Polyhydroxyalkanoic Acid System Protein: A Minibinder in Questions and Answers

The target is the polyhydroxyalkanoic acid system protein from Cellvibrionales, and the sequence shown may be one domain of it.

Target sequence: MSSISISKSHNMSNMQLQSLVEGLGRDLQLKYGGNYQIKDNLVTYTYSGIKAQISFDKLEVNIQASLGFMMTAFKGAIEEKINLYLEEKIS

Starting binder sequence: SSIRRLVRRLLRETERLQRDIIRDVLRRLRRRRRREEEEEEEEEEEEEEEEEEEELTDEEIERLILAVEIVTAIAGYVVAFIVVARRARQ

Structure prediction before any mutation:
Amino acid sequence: MSSISISKSHNMSNMQLQSLVEGLGRDLQLKYGGNYQIKDNLVTYTYSGIKAQISFDKLEVNIQASLGFMMTAFKGAIEEKINLYLEEKIS
Amino acid sequence: SSIRRLVRRLLRETERLQRDIIRDVLRRLRRRRRREEEEEEEEEEEEEEEEEEEELTDEEIERLILAVEIVTAIAGYVVAFIVVARRARQ
Repeated sequence: MSSISISKSHNMSNMQLQSLVEGLGRDLQLKYGGNYQIKDNLVTYTYSGIKAQISFDKLEVNIQASLGFMMTAFKGAIEEKINLYLEEKIS
Repeated sequence: SSIRRLVRRLLRETERLQRDIIRDVLRRLRRRRRREEEEEEEEEEEEEEEEEEEELTDEEIERLILAVEIVTAIAGYVVAFIVVARRARQ
């Protein structure tokens, strides 16, 4: 079993985090469909057998997406490109 | 209004990243299938074991691509908020 896991430090305020939490699932649902649920600092999004969980605390954002069966080479390549993008934009 | 332009630009850049990642995944899948075909033509003397667990079905490939689309969109959304948050504090 493999999943994509990405973490990034942030310096958003509680109000900014609240706005992100409230908008993320809705915008994903509008763009792709599916369903989302918000509990405390966790957004859970599901669509077509894909489950993504986005959690937030004072210091970090954590993104996990379940892929079912996925080869390690694909997971690593995907995570690397996303992490490079995050570092480029949030450095 | 300049913040709206920034957000729009960041979202467009996220869509570009999404497409780039999907292209790379598809290229990897094509190279992998081609290599497996070439290996079938090269005989090996060891006992054969069927390796069905490592090949992705068409449904699994579609799900992988969809997962990439979703994860990348989430990452881009998070980036947009963090970048805007930094500008709002200045």

Nothing here was measured in a laboratory: the structures are computed, and each effect is called from how a structure prediction model rates the interface.

Q: The template is always the best design so far, and here it is the starting binder. In its second helix, Thr72 makes only faint contact with target Ile82, while Tyr77 lies against target Leu20, Gly23, Leu24 and Asp27 and hydrogen-bonds to Asp27 and to the backbone of Gly23. Should I expect Thr72Trp plus Tyr77Arg to leave binding intact, or change it?

A: Change it, much for the worse, according to the prediction. The template stays as it was. Trp72 now lies against target Lys81, Ile82 and Tyr85, and Arg77 forms a salt bridge with Asp27 but loses Leu20 and Gly23. A likely reason is that a charged side chain suits the nonpolar part of this site poorly, though the pair can't be separated.

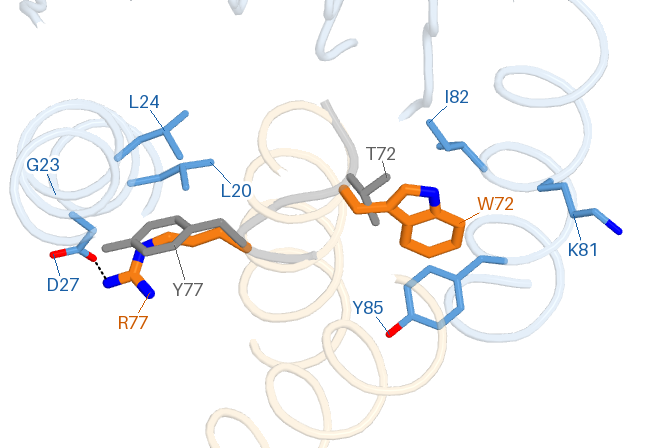
Tyr77Arg and Thr72Trp, with the old side chains in gray, the new ones in orange, and target residues Leu20, Gly23, Leu24, Asp27, Lys81, Ile82 and Tyr85 in blue. Throughout, dashed lines are the polar contacts of just the one model drawn; some don't hold up in repeat predictions, and the text doesn't count them.

Q: Leu56, in the binder's loop, just reaches target Phe74. Arg86, late in the second helix, touches target Ile90 and hydrogen-bonds to the backbone of Ser91. True or false: the mutant with Leu56Met and Arg86Gln is predicted to bind less tightly than the template?

A: False; it is predicted to bind more tightly, and both substitutions pass into the template. Met56 now rests against target Met70, while Gln86 keeps only weak contact with Asn11 and Ile90. The new nonpolar contact at Met70 may help, but the two substitutions were not tested apart.

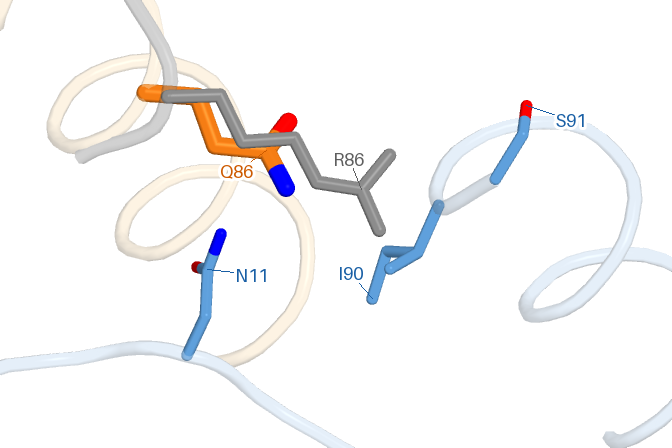
Arg86Gln near target residues Asn11, Ile90 and Ser91.

Q: Leu6 sits near the start of the binder's first helix and has no steady contact with the target. If Leu6Arg were made, would predicted binding suffer?

A: Yes, it would suffer badly, so the template keeps Leu6. Arg6 has no steady target contact either, and nearby Leu10 and Thr14 even gain contacts with the target. The interface therefore doesn't explain the drop. Perhaps the nonpolar Leu6 matters to the binder's own fold, where a charge would be unwelcome.

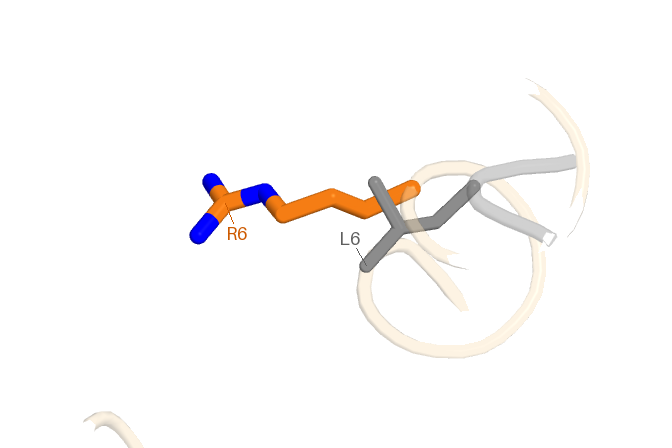
Leu6Arg, with no target residue close enough to be drawn.

Q: Ile21, in the first helix, lies against target Ile78, Lys81 and Ile82. Ile74, in the second, nestles among target Leu24, Leu28, Ile54 and Ile63. Should I expect Ile21Asn plus Ile74Arg to leave binding intact, or change it?

A: Change it, much for the worse, in the model's view, and neither substitution is kept. The model no longer places this mutant reliably on the target, so its new contacts can't be read. The likely reason is polarity: Asn and Arg replace two nonpolar side chains that face mostly nonpolar target residues. Which one does more harm is unknown.

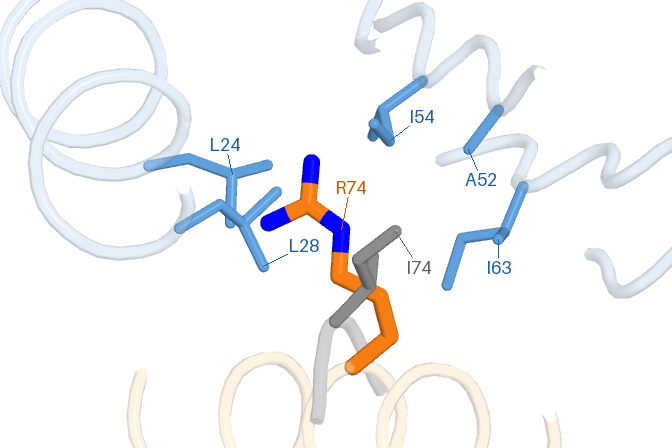
Ile74Arg, with the mutant laid onto the earlier design's pose, near target residues Leu24, Leu28, Ala52, Ile54 and Ile63.

Q: Glu13, in the first helix, touches target Tyr85 and forms a salt bridge with Lys89. Leu66, in the second helix, lies against target Tyr47 and Ile50. True or false: the Glu13Val plus Leu66His mutant is predicted to bind less tightly than the template?

A: True, and by a wide margin, so the template is unchanged. Val13 still touches Tyr85 but can't pair with Lys89, and His66 holds Tyr47 while losing Ile50. Losing the negative charge opposite Lys89 probably contributes, as may the more polar side chain at position 66.

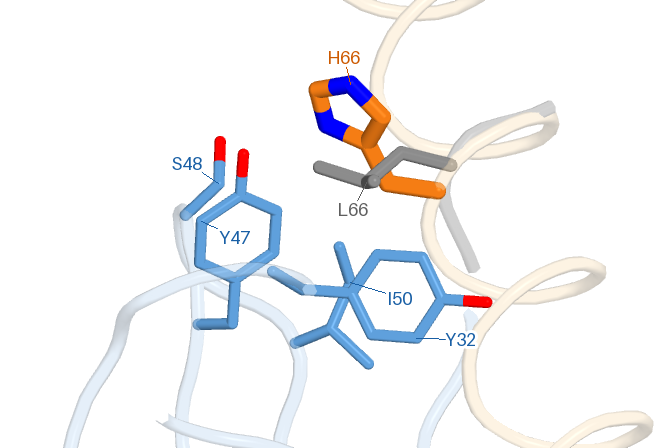
Leu66His near target residues Tyr32, Tyr47, Ser48 and Ile50.

Q: Leu10, in the first helix, makes slight contact with target Tyr85 and Lys89. Phe81, in the second, lies against target Ser19 and Leu20. If Leu10Gln and Phe81Met were made together, would predicted binding suffer?

A: Yes, it would be worse, and the template carries on without them. Gln10 has the same slight contacts as Leu10, while Met81 keeps Leu20 but gives up Ser19. The smaller footprint at position 81 may be part of the cause, but the mutant doesn't show how the blame divides.

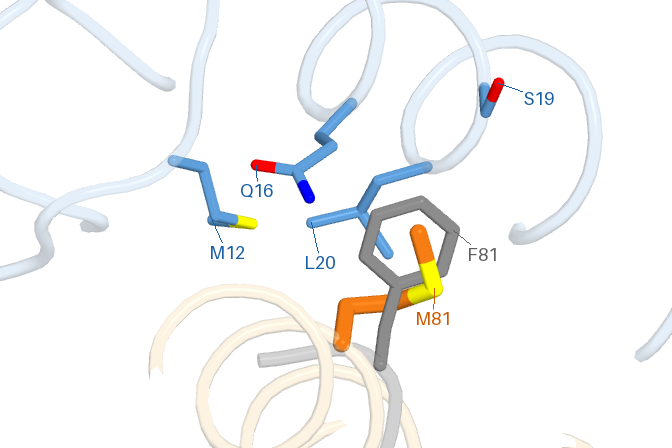
Phe81Met near target residues Met12, Gln16, Ser19 and Leu20.

Q: Ala67, in the second helix, lies against target Ile50 and Leu67. Should I expect Ala67Gly to leave binding intact, or change it?

A: Change it, for the better, by the model's estimate, and Gly67 joins the template. This substitution was made alone, so the gain belongs to it. Yet Gly67 only skims Ile50 and Leu67, and Ile70 loses its contact with Ile50. Contacts don't account for the gain; perhaps the smallest residue simply eases a tight spot.

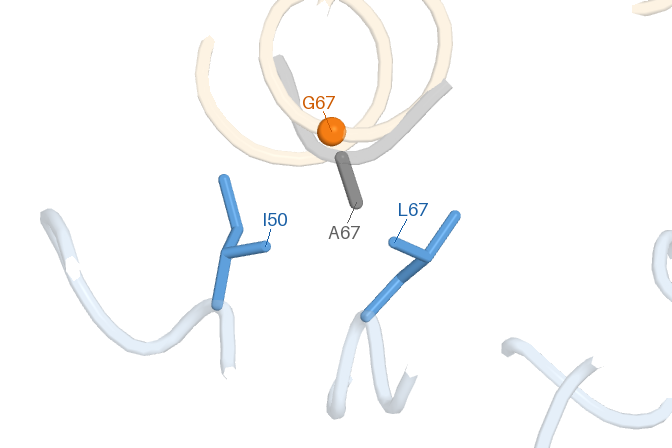
Ala67Gly near target residues Ile50 and Leu67.

Q: Ile21 still covers target Ile78, Lys81 and Ile82, and Ala85, near the end of the second helix, touches target Met12. True or false: the Ile21Met plus Ala85Val mutant is predicted to bind less tightly than the template?

A: False; predicted binding is roughly equal, and the template stays the same. Met21 keeps all three of Ile21's contacts, while Val85 trades Met12 for Gln16. Each substitution swaps one nonpolar side chain for another, which probably explains the small effect.

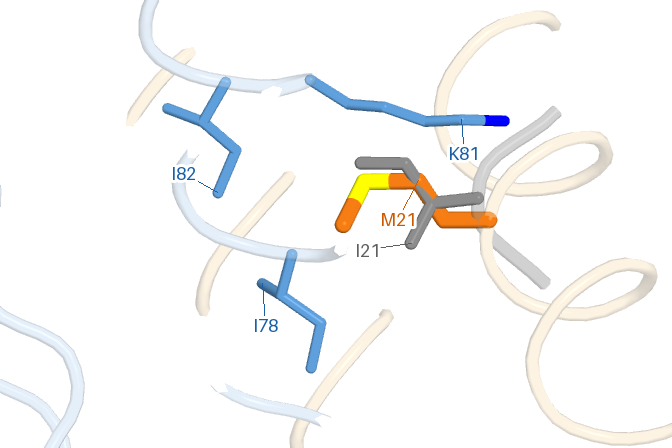
Ile21Met near target residues Ile78, Lys81 and Ile82.

Q: Thr14, in the first helix, has a marginal contact with target Tyr85. If Thr14Phe were made, would predicted binding suffer?

A: Yes, severely, and Thr14 remains in the template. With no second substitution, the loss can be laid to this one. Phe14 has no more hold on Tyr85 than Thr14 had, and Glu13 loses its contact with that same residue. A large nonpolar ring with so little target surface to cover is probably a poor fit here.

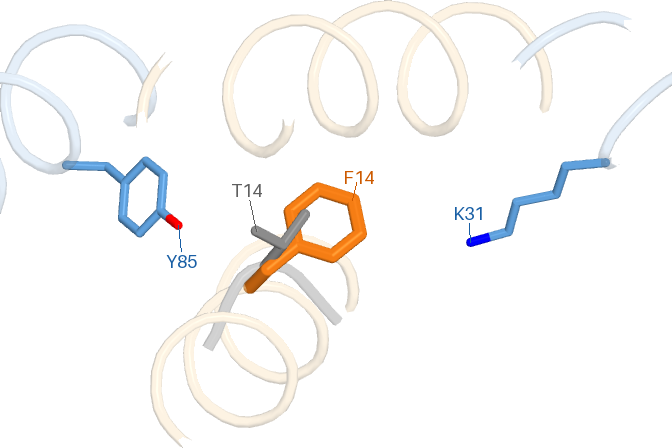
Thr14Phe near target residues Lys31 and Tyr85.

Q: In the first helix, Leu17 lies against target Tyr85 and Asp24 against target Lys81. Should I expect Leu17Ile plus Asp24Trp to leave binding intact, or change it?

A: Change it, much for the worse, the model predicts, so both are dropped. Ile17 still touches Tyr85, and Trp24 reaches Phe74 and Ala77 as well as Lys81. More contact at position 24 doesn't bring a better prediction. One possible cost is the loss of Asp24's negative charge beside the positive Lys81, but the pair leaves this open.

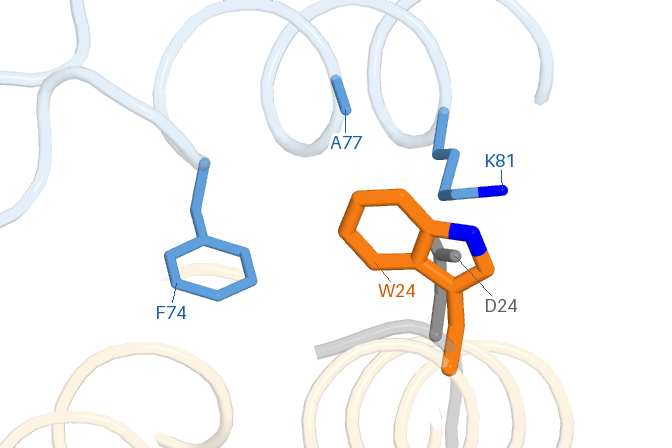
Asp24Trp near target residues Phe74, Ala77 and Lys81.

Q: Leu10 has only light contact with target Tyr85 and Lys89. True or false: the Leu10Ile mutant is predicted to bind less tightly than the template?

A: True; predicted binding is worse, and Leu10 stays. The backbone of residue 10 now hydrogen-bonds to Tyr85, and Thr14 gains hydrogen bonds to Tyr85 too, while a few contacts elsewhere disappear. This mixed picture doesn't explain the result, although the substitution was tested alone and is clearly its source.

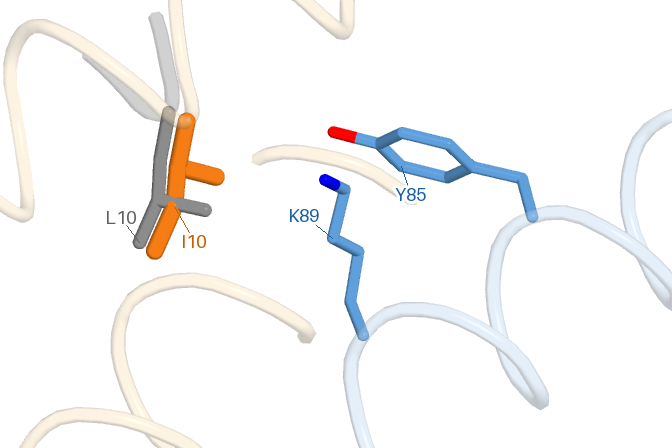
Leu10Ile near target residues Tyr85 and Lys89.

Q: Both residues here belong to the second helix: Arg63 is in slight contact with target Ser48 and Ile50, and Glu69 with target Tyr32. If Arg63Gln and Glu69Lys were made, would predicted binding suffer?

A: Yes, it would be worse, and the template keeps Arg63 and Glu69. Gln63 hydrogen-bonds to the backbone of Ser48 and touches Phe69, and Lys69 lies more firmly against Tyr32. These gains run against the outcome, so the contacts don't explain it. Both substitutions alter charge, which may matter, but neither was isolated.

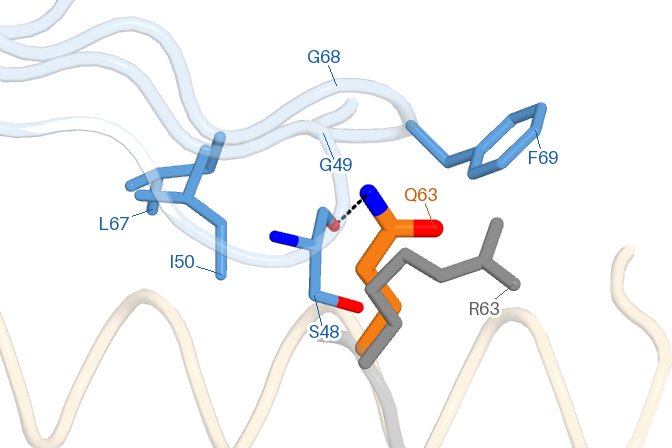
Arg63Gln near target residues Ser48, Gly49, Ile50, Leu67, Gly68 and Phe69.

Q: Val78, in the second helix, lies against target Val61, and Arg89, near the binder's end, against target Asn11. Should I expect Val78Ile plus Arg89Ala to leave binding intact, or change it?

A: Change it, for the better, on the model's reading, and both enter the template. Ile78 now touches Ile63 instead of Val61, and Ala89 has no steady target contact. Nearby, Phe81 gains Met12 and Gln16, while Tyr77 loses its hydrogen bonds to the target. The slightly larger nonpolar side chain at position 78 may suit this nonpolar patch, but the share of each substitution is unknown.

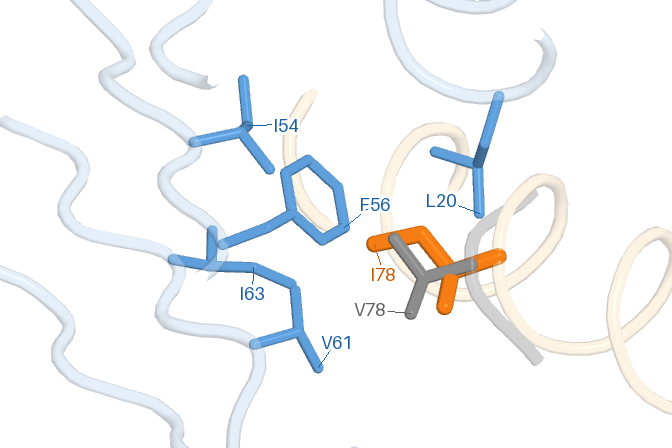
Val78Ile near target residues Leu20, Ile54, Phe56, Val61 and Ile63.

Q: Neither Leu6, in the first helix, nor Glu52, in the loop, has a steady contact with the target. True or false: the Leu6Arg plus Glu52Ala mutant is predicted to bind less tightly than the template?

A: True, and far less tightly, so neither is adopted. Arg6 and Ala52 also lack steady target contacts. Leu6Arg alone was already predicted to be very harmful, so it probably accounts for much of this loss, again perhaps through the binder's own fold. The effect of Glu52Ala can't be told.

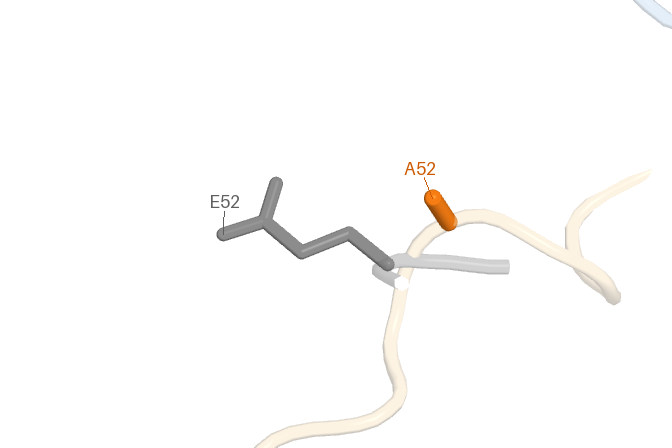
Glu52Ala, with no target residue close enough to be drawn.

Q: Thr14 still makes marginal contact with target Tyr85, while Arg63 now hydrogen-bonds to the backbone of Ser48 and lies against Ile50. If Thr14Phe and Arg63Gln were made, would predicted binding suffer?

A: Yes, heavily, and the template is left alone. Gln63 keeps both of Arg63's contacts, while Phe14 adds only a light touch on Lys31 to the one on Tyr85. Since Thr14Phe by itself was predicted to do great harm, the bulky ring is again the likelier culprit.

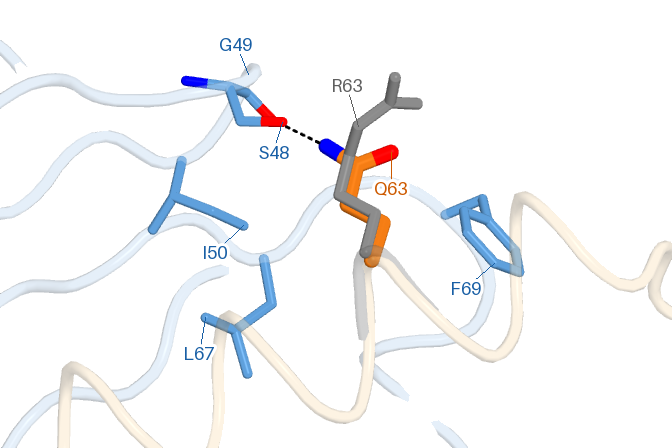
Arg63Gln near target residues Ser48, Gly49, Ile50, Leu67 and Phe69.

Q: Arg28, in the first helix, lies against target Phe74 and Ala77, and Ile70, in the second, against target Tyr32 and Tyr45. Should I expect Arg28Tyr plus Ile70Met to leave binding intact, or change it?

A: Change it, much for the worse, by prediction, and the template retains Arg28 and Ile70. Tyr28 keeps Phe74 but loses Ala77; Met70 keeps Tyr45 but loses Tyr32. Reduced contact at both positions may contribute, though the mutant can't say which matters more.

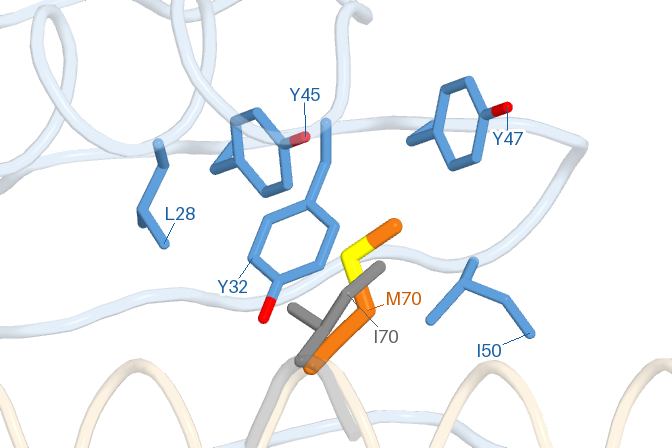
Ile70Met near target residues Leu28, Tyr32, Tyr45, Tyr47 and Ile50.

Q: Leu29, in the first helix, lies against target Phe74. Tyr77, in the second, touches target Leu20, Gly23, Leu24 and Asp27. True or false: the Leu29Ile plus Tyr77Ile mutant is predicted to bind less tightly than the template?

A: False; the prediction is about even, and the template doesn't change. Ile29 keeps Phe74, while Ile77 keeps only Leu24 of Tyr77's four contacts. Ile77 is still nonpolar, which probably suits Leu24 well enough to limit the cost, unlike the charged Arg77 tried earlier.

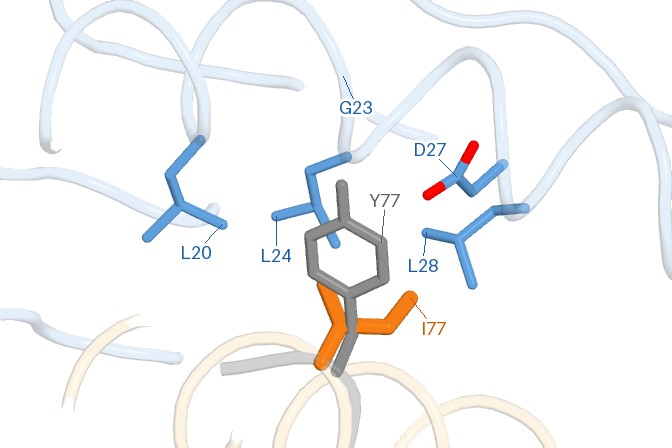
Tyr77Ile near target residues Leu20, Gly23, Leu24, Asp27 and Leu28.

Q: Val25, in the first helix, lies against target Phe74 and Ile78, and Gly67, in the second, only skims target Ile50 and Leu67. If Val25Phe and Gly67Trp were made, would predicted binding suffer?

A: Yes, very much, and the template keeps Val25 and Gly67. Trp67 touches seven target residues, Ile4, Ile50, Ala65, Ser66, Leu67, Met70 and Ile78, and hydrogen-bonds to the backbone of Ser66. Phe25 keeps Phe74 but loses Ile78. The many new contacts don't rescue the prediction; two larger side chains may crowd the interface.

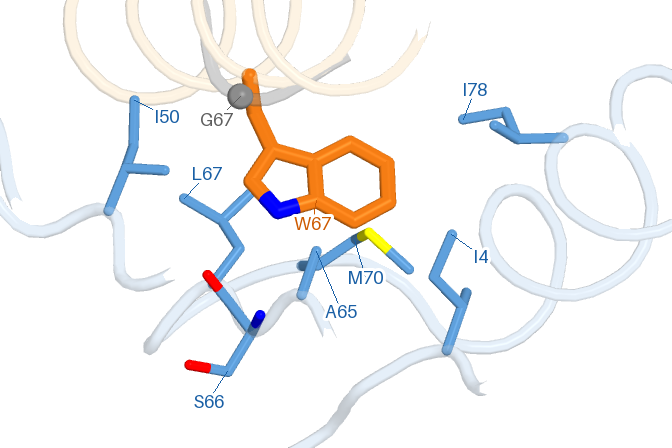
Gly67Trp near target residues Ile4, Ile50, Ala65, Ser66, Leu67, Met70 and Ile78.

Q: Glu13 touches and hydrogen-bonds to target Tyr85 and forms a salt bridge with Lys89. Val79, in the second helix, lies against target Tyr85, Lys89 and Ile90. Should I expect Glu13Asp plus Val79Ala to leave binding intact, or change it?

A: Leave it about where it was, the model predicts, so the template stands. Asp13 keeps the salt bridge with Lys89 and touches Tyr85, while Ala79 keeps only Ile90. The preserved negative charge at position 13 probably helps to limit the effect.

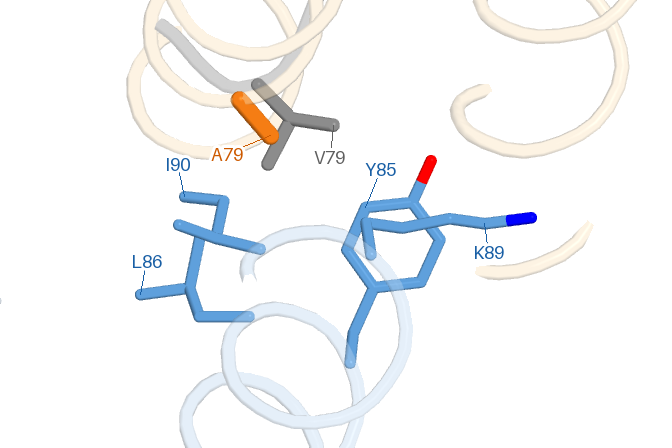
Val79Ala near target residues Tyr85, Leu86, Lys89 and Ile90.

The overall best design is the template as it stood after Val78Ile and Arg89Ala. It also carries Leu56Met, Arg86Gln and Ala67Gly, and it is predicted to bind far better than the starting binder.

Final binder sequence: SSIRRLVRRLLRETERLQRDIIRDVLRRLRRRRRREEEEEEEEEEEEEEEEEEEEMTDEEIERLILGVEIVTAIAGYIVAFIVVAQRAAQ

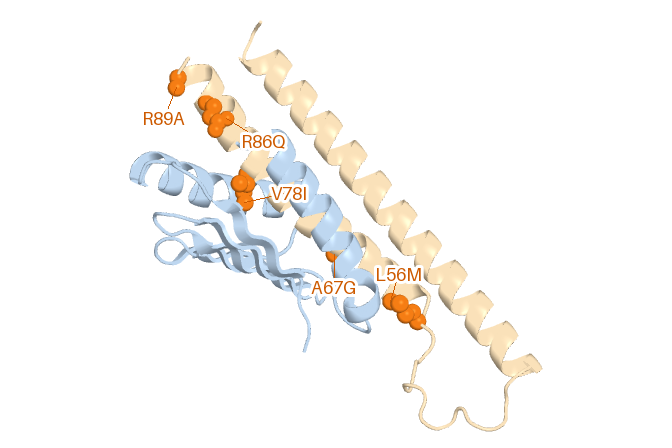
The whole final complex, with the target in pale blue, the binder in pale orange, and the side chains that differ from the start as orange spheres.

Q: What does this target want from a binder?

A: The predictions favor two helices with mostly nonpolar contact faces. In the second, Ile74 meets target Leu24, Leu28, Ile54 and Ile63, with Tyr77, Ile78 and Phe81 close by. Nonpolar side chains look best here: Ile is tolerated at position 77, while the mutants with Arg at 74 or 77 fare very badly, though each had a partner substitution. Position 67 favors something very small. Ala67Gly helps by itself, and the mutant with Trp67 does poorly despite its many contacts.

In the first helix, position 13 seems to want a negative charge facing target Lys89: Asp is tolerated there, and the mutant with Val is not. Position 21 accepts Ile or Met against Ile78, Lys81 and Ile82, while Asn appears in a mutant that fails badly. Thr14 and Leu10 are best kept, since Phe at 14 and Ile at 10 are each predicted to hurt when made alone. Leu6 also deserves to stay, although it never steadily touches the target.

What to avoid, then, is charge in the nonpolar contact area, bulk at positions 14 and 67, and the assumption that more contacts mean better binding. Several mutants gain contacts and are still predicted to be worse. Where substitutions were only tried in pairs, as with Leu56Met and Arg86Gln or Val78Ile and Arg89Ala, the advice holds for the pair, not for either one.